The binder covered a largely hydrophobic surface on an organic solvent tolerance-like N-terminal domain-containing protein from Lentisphaera: an exposed strand, the loop after it, and a neighboring patch of nonpolar side chains. The binder had 63 residues. None of the designs was made or assayed, so all structures and binding effects are predictions.

Target sequence: MRFSFLLIIFIFSAQAETQLKIKNARYSEVDETGFKKMDLIADEARLYGQDIKLANYTLNIYQKKGTPVVVKSPSCFYDQSTQKIKSTEKVNITFNEGKIDGVGYDVAVNQQNIRIRSQVKAVFKVSKEEKKK

Starting binder, the first parent sequence: MSEDEKRERIKAAVRELLERNGLRFRIEIDEEGDLVIHPPDPSQNWWNLSQRIVRIIREVLEE

Here is the predicted structure of the unmutated complex.
């Protein structure tokens, strides 16, 4: 009985270990001209086949014209087959002209699509210097 | 044009943009003078919508 229980514990540990775990994960993509399209920084990445779970991540989305869009969240799943990010967690999206917060989201960087499922609040700066005149 | 007039023009222009797209979002100017949007139905592509709102703001401020 005890030996069988230890086997069960080892099997659970083995399944936990079948997922690859990367600490301080960093990833970048460049386009065909050498322009950096995005980078992704996470405290931890766990691989589940085609899915990657990211913990405490920052996604920087770079644009040839404009300032970066920065996405931050406690976690997401990245689906390698579709190249999309999805999460049920809170999200904070910042850009030079404002910010958007919400709960539950999908990001498709290549399709320029950010959808937020609930509790959305969007704030746009009107003028950070001129509004004080 | 005064800053309050600029903000009211921005609010009106953004409301027009949203209404043309069938969206009836609550739009406010907060204590800091920034535009705040509280959508009742958040199922929008915020990448595109935010860029259009930023363009409206920039255009009014450059008049």
């Amino acid at each position: 009985m005890r030996f069988s229980f230890l086997l069960i514990i080892f099997i659970f540990s083995a399944q936990a270990e079948t997922q690859l775990k990367i600490k301080n994960a960093r990833y970048s993509e460049v386009d065909e001209t050498g322009f950096k399209k995005m980078d992704l920084i996470a405290d931890e990445a766990r691989l589940y086949g085609q899915d990657i779970k990211l913990a405490n991540y920052t996604l920087n989305i770079y644009q040839k014209k404009g300032t970066p869009v920065v996405v931050k969240s406690p976690s997401c799943f990245y689906d390698q087959s579709t190249q999309k990010i999805k999460s049920t967690e809170k999200v904070n999206i910042t850009f030079n002209e404002g910010k958007i917060d919400g709960v539950g989201y999908d990001v498709a960087v290549n399709q320029q699509n950010i959808r937020i499922r609930s509790q959305v609040k969007a704030v746009f700066k009107v003028s950070k210097e001129e509004k004080k005149k | 044009m005064s800053e309050d007039e600029k903000r009211e023009r921005i609010k009106a222009a953004v409301r027009e943009l949203l209404e043309r797209n069938g969206l009836r979002f609550r739009i406010e100017i907060d204590e800091e003078g920034d535009l705040v949007i509280h959508p009742p139905d958040p199922s929008q592509n915020w990448w595109n919508l935010s860029q259009r709102i930023v363009r409206i703001i920039r255009e009014v401020l450059e008049e």

The binder's second strand paired with the target's backbone at Ala122 and Phe124. Its second helix lay over Phe124 and set Trp46 and Trp47 against the nonpolar patch. Each mutant was compared with the parent sequence, which it replaced only if predicted to be better.

## Mutant 1

Glu3Arg, Glu32Leu and Val54Leu left predicted binding about unchanged. Arg3 reached target Glu130, Leu32 grazed Ser127, and Leu54 added Phe95 to valine's contacts with Glu97 and Phe124. Binder Gln51 lost its hydrogen bond to target Gln63, so the changes may have canceled. The parent sequence stayed.

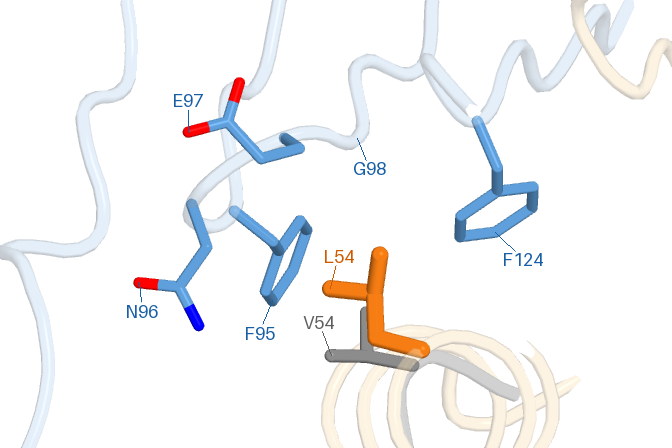
Val54Leu near target Phe95, Glu97 and Phe124, with the old side chain gray, the new one orange and target residues blue. Each close-up shows one of several predicted models, with close polar atoms joined by dashes; the text goes by what most predictions agree on, which may be fewer bonds.

## Mutant 2

Arg7Glu and Ile37Asp gave a large predicted loss. Ile37 had paired with target Ala122 and rested against Phe124; aspartate did neither, and the binder shifted, although Glu7 touched target Val126. Burying a charge beside an aromatic ring was probably costly.

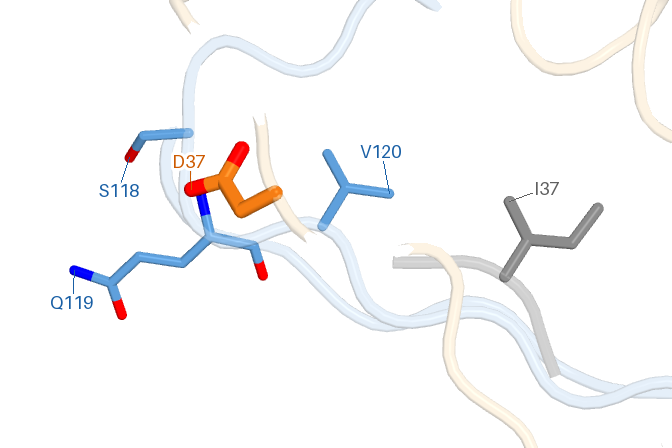
Ile37Asp near target Ser118, Gln119 and Val120, with the old binder overlaid on the new pose.

## Mutant 3

Leu35Tyr, Val36His and Pro39Trp were predicted to destabilize the complex greatly. Tyr35 kept the backbone bond to target Phe124, but its side-chain contact moved to Val126. His36 lost target Lys121, while Trp39 gained a backbone bond to Val120. Extra pairing apparently could not offset poorer packing.

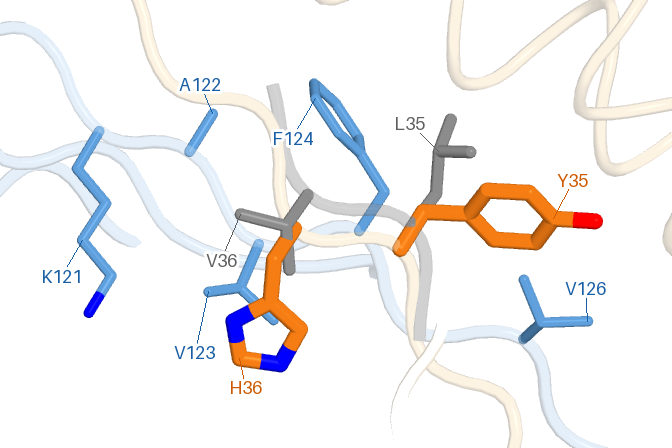
Leu35Tyr and Val36His along target Lys121 to Phe124 and Val126.

## Mutant 4

With Asp34Trp and Val36Ala, the modelled interaction became much weaker. Trp34 added contact with target Val123 but gave up aspartate's hydrogen bond to the Val126 backbone, which binder Gly33 now engaged. Ala36 lost target Lys121 and only brushed Val123, suggesting it was too small.

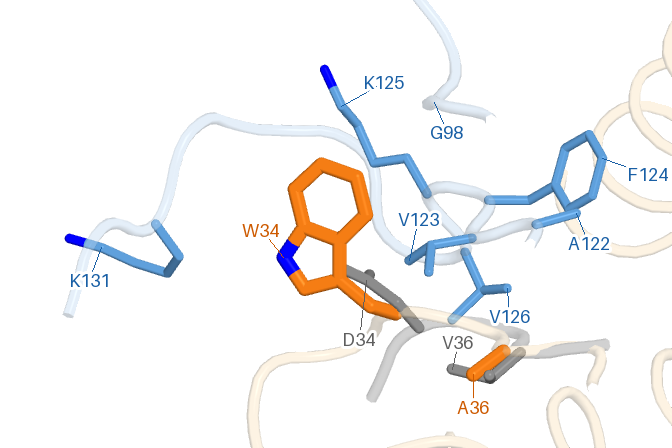
Asp34Trp and Val36Ala beside target Ala122 to Val126.

## Mutant 5

The predicted effect of Gly33Ile, Pro42Glu and Gln44His was negative. Glu42 lost proline's contacts with target Arg117 and Val120, and His44 remained peripheral. Ile33 formed a backbone bond to target Phe124, but binder Asp34 and Ile37 lost contact with that residue, hinting at a disturbed strand.

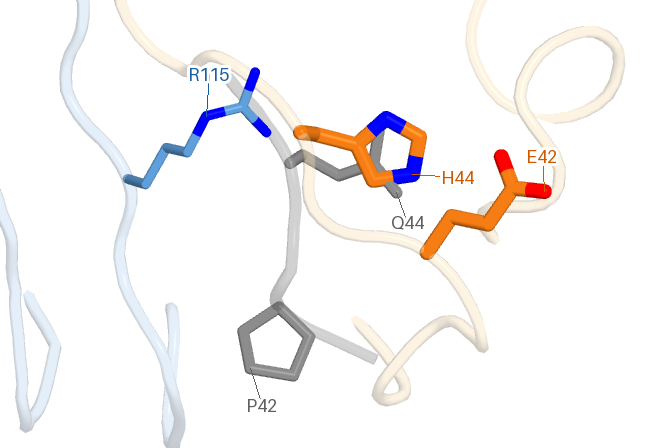
Pro42Glu and Gln44His near target Arg115, with the old binder overlaid on the new pose.

## Mutant 6

Arg7Met and Leu35Phe produced a large predicted loss. Met7 settled against target Val126, and Phe35 kept leucine's contacts with Phe124, but binder Asp34 lost its hydrogen bond to Val126. The bulkier ring may have crowded the strand, though the contacts hardly explain so large a drop.

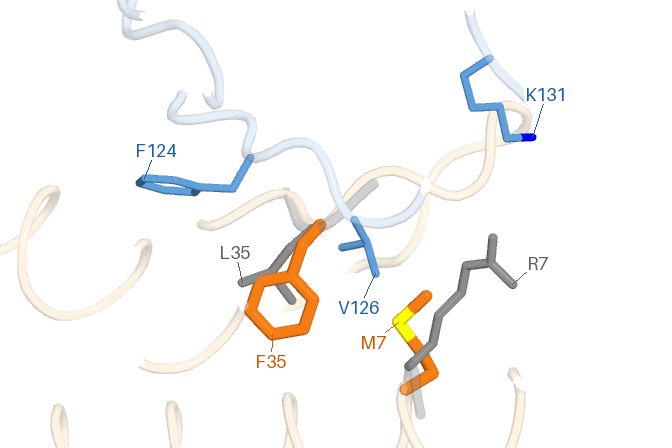
Leu35Phe and Arg7Met near target Phe124, Val126 and Lys131.

## Mutant 7

For Leu35Gln, Val36Thr and Ser43Thr, the predicted effect was strongly negative, and the binder could not be placed reliably. Leu35 and Val36 had offered nonpolar surface to target Phe124 and Val123, whereas Ser43 was marginal. Making the strand polar was a plausible cause.

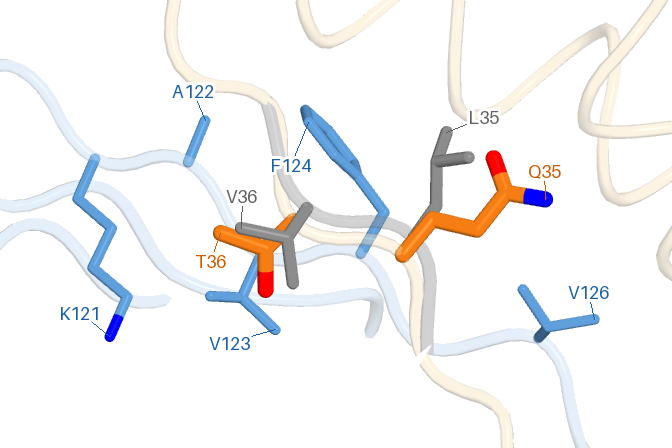
Leu35Gln and Val36Thr along target Lys121 to Phe124 and Val126.

## Mutant 8

Asn45Asp and Leu61Met weakened the modelled interaction. Asn45 had hydrogen-bonded to the target backbone at Gln112 and Ile114; aspartate bonded to Asn113 instead. Met61 kept leucine's contact with target Val126. Asparagine's amide can donate hydrogen bonds and a carboxylate cannot, which may explain the result.

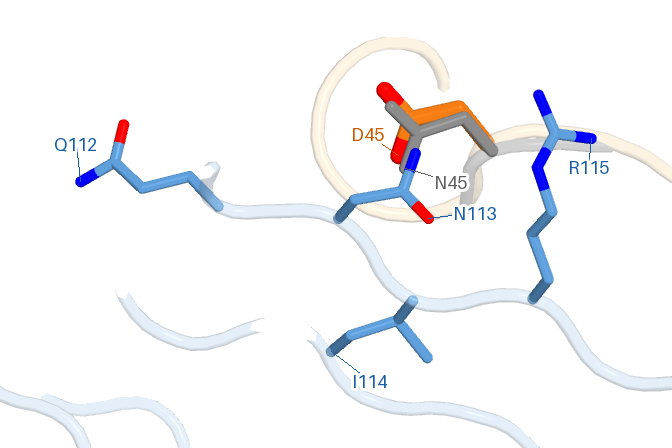
Asn45Asp beside target Gln112 to Arg115.

## Mutant 9

Glu3Asp, together with Asn45Asp and Leu61Met, also gave a predicted loss. Neither acid at position 3 made lasting target contact, and Asp45 again traded the backbone bonds for one to target Asn113. The shared pair of edits was the likely cause.

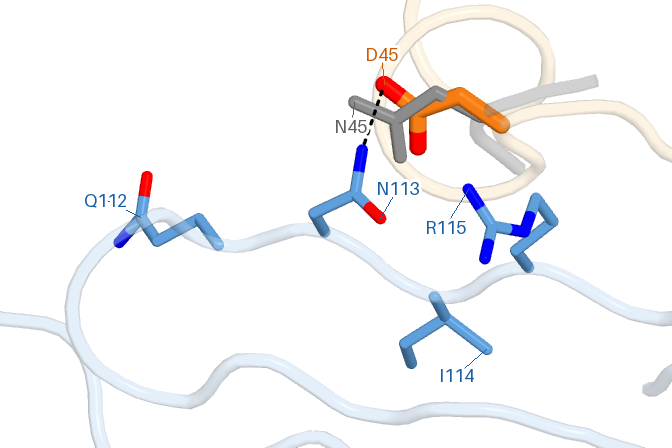
Asn45Asp in this mutant, with target Gln112 to Arg115.

## Mutant 10

Trp47Thr and Val54Asn were predicted to destabilize the complex severely. Thr47 hydrogen-bonded to target Gln112 but lost tryptophan's contacts with Ile61 and Ile114, and Asn54 only skimmed Glu97 and Phe124. Binder Asn45 also lost its bonds to the target backbone. Small polar side chains seemed to leave this hydrophobic surface poorly covered.

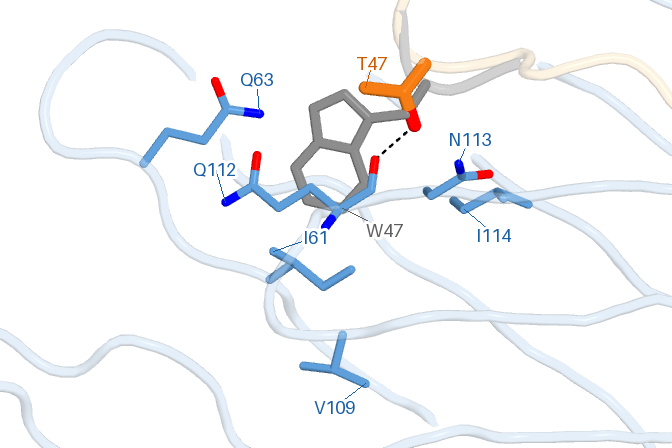
Trp47Thr near target Ile61, Gln112 and Ile114.

## Mutant 11

Glu3Leu, Pro42Ala and Gln44Ser brought a predicted gain. Leu3 made no lasting target contact, Ala42 loosened proline's hold on target Arg117 and Val120, and Ser44 only grazed Ile114 to Ile116. The contacts did not explain the gain; smaller residues may have relaxed the loop. This mutant became the parent sequence.

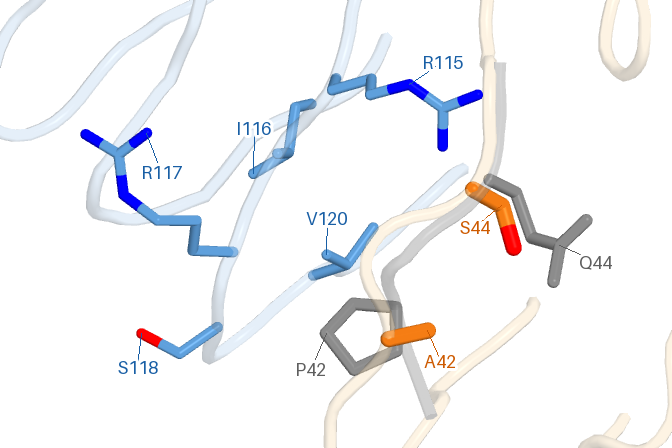
Pro42Ala and Gln44Ser near target Arg115 to Ser118 and Val120.

## Mutant 12

Trp46Phe and Leu61Trp made the modelled interaction far weaker. Phe46 kept target Ile100, Val120 and Ala122 but lost Ile116 and the backbone bond to Ile114, while binder Trp47 slipped off target Ile61. Trp61 added target Ser127. The smaller ring at 46 may have underfilled its site.

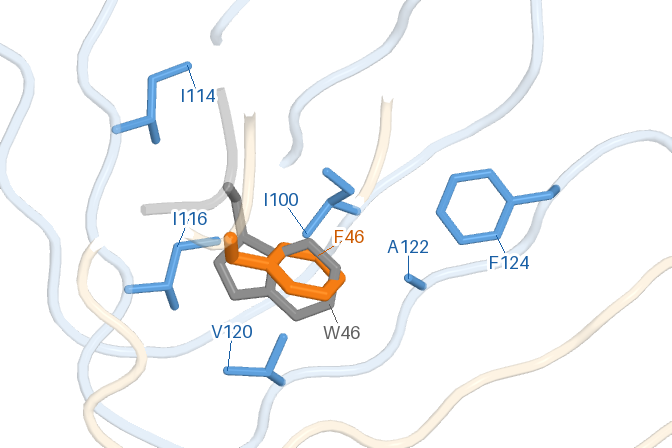
Trp46Phe among target Ile100, Ile114, Ile116, Val120, Ala122 and Phe124.

## Mutant 13

A large predicted loss followed Ile37Arg, Ser44Arg and Trp47Glu, with no trustworthy binding position. Ile37 had covered target Phe124, and Trp47 had covered Ile61, Val109 and Ile114. Charges probably suited neither nonpolar site.

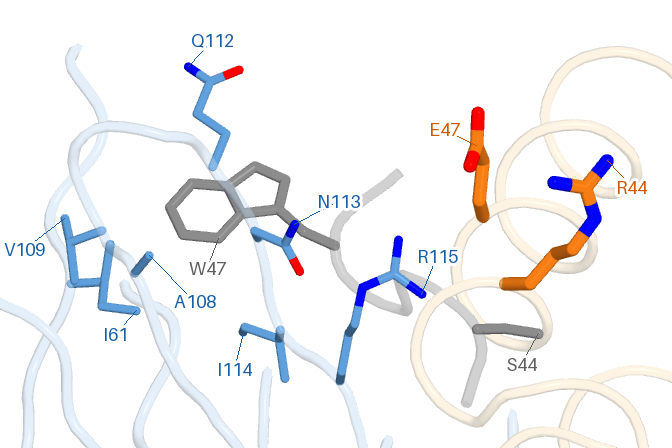
Trp47Glu and Ser44Arg, overlaid on the earlier pose, near target Ile61, Val109 and Gln112 to Arg115.

## Mutant 14

Asp34Gln and Leu35Gln had a strongly negative predicted effect. Gln34 touched only target Val123, losing Phe124, Lys125 and the hydrogen bond to Val126. Gln35 kept its backbone pairing, but its side chain left target Phe124 for Val126. Pairing alone appeared insufficient.

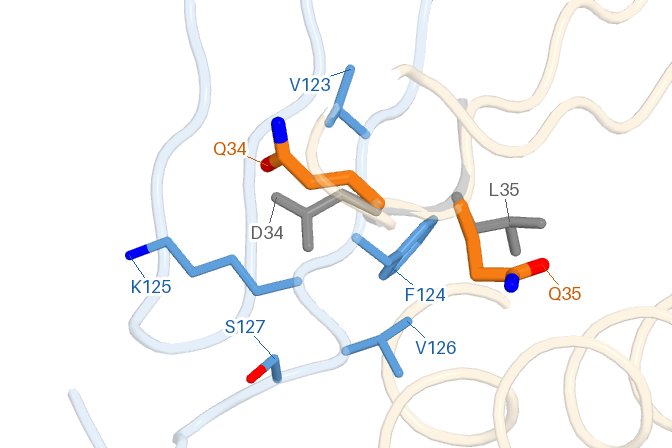
Asp34Gln and Leu35Gln along target Val123 to Ser127.

## Mutant 15

Leu35His and Ile53Ala were predicted to destabilize the complex sharply, leaving the binder's placement uncertain. Both original side chains had pressed against target Phe124, so a polar ring and a short methyl group plausibly stripped away its hydrophobic cover.

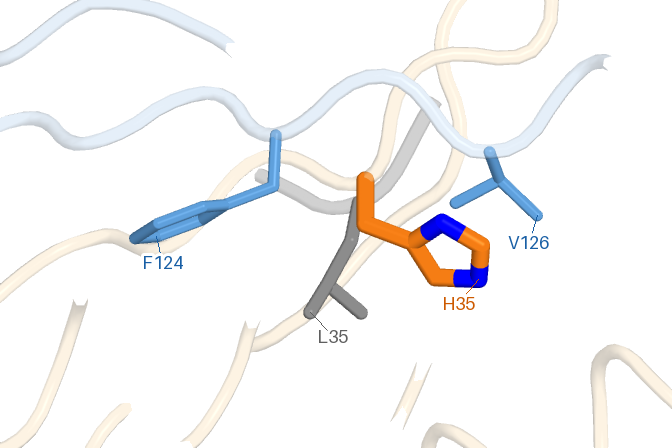
Leu35His, overlaid on the earlier pose, near target Phe124 and Val126.

## Mutant 16

Ile37Leu and Pro40Lys strengthened the modelled interaction. Leu37 preserved the backbone bond to target Ala122 and the contact with Phe124; Lys40 lost proline's faint touch on Gln119. Elsewhere, binder Leu3 and Ile10 met target Lys128 and Val126, and binder Arg58 formed a salt bridge with Glu97. A subtle repacking may have helped, though neither edit was tried alone. Both were kept.

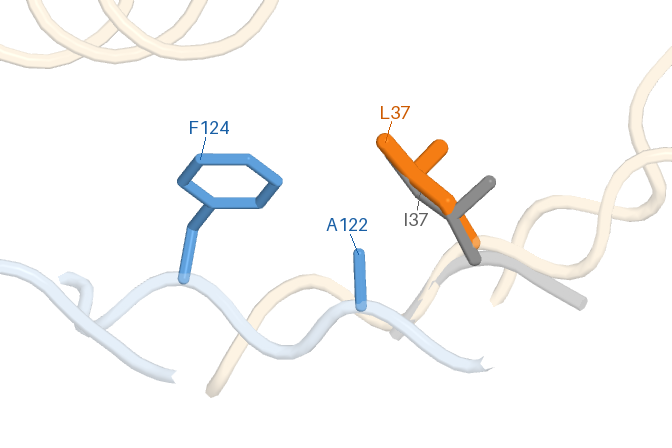
Ile37Leu beside target Ala122 and Phe124.

## The final design and its target

Mutant 16 was the best design overall, a large predicted gain over the start with a confidently modelled interface. It carried Glu3Leu, Ile37Leu, Pro40Lys, Pro42Ala and Gln44Ser.

Final binder: MSLDEKRERIKAAVRELLERNGLRFRIEIDEEGDLVLHPKDASSNWWNLSQRIVRIIREVLEE

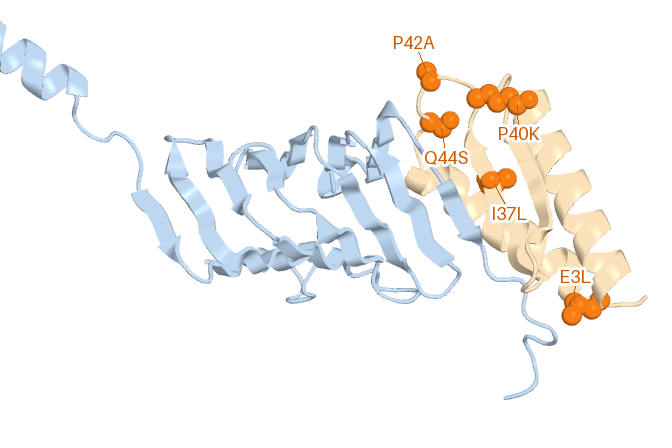
The final complex, with the target pale blue, the binder pale orange and side chains that differ from the start as orange spheres.

Because edits came in groups, preferences at single positions are inferences. The predictions favor a binder strand paired with target Ala122 and Phe124, with aliphatic side chains: leucine at 35, valine at 36, and leucine or isoleucine at 37. Binder Ile53, Val54 and Ile57 complete the cover over Phe124, and Asp34 secures the strand's end by bonding to the target backbone at Val126.

At the neighboring patch, the predictions favor an asparagine at 45 to bond to the target backbone, and tryptophans at 46 and 47 to span target Ile100, Ile116, Ile61 and Ile114. Small residues at 42 and 44 suit the binder's loop. They disfavor aromatic or polar replacements at 35, charges at 37, 45 or 47, smaller side chains at 46 or 47, and new peripheral contacts bought at the expense of this hydrophobic center.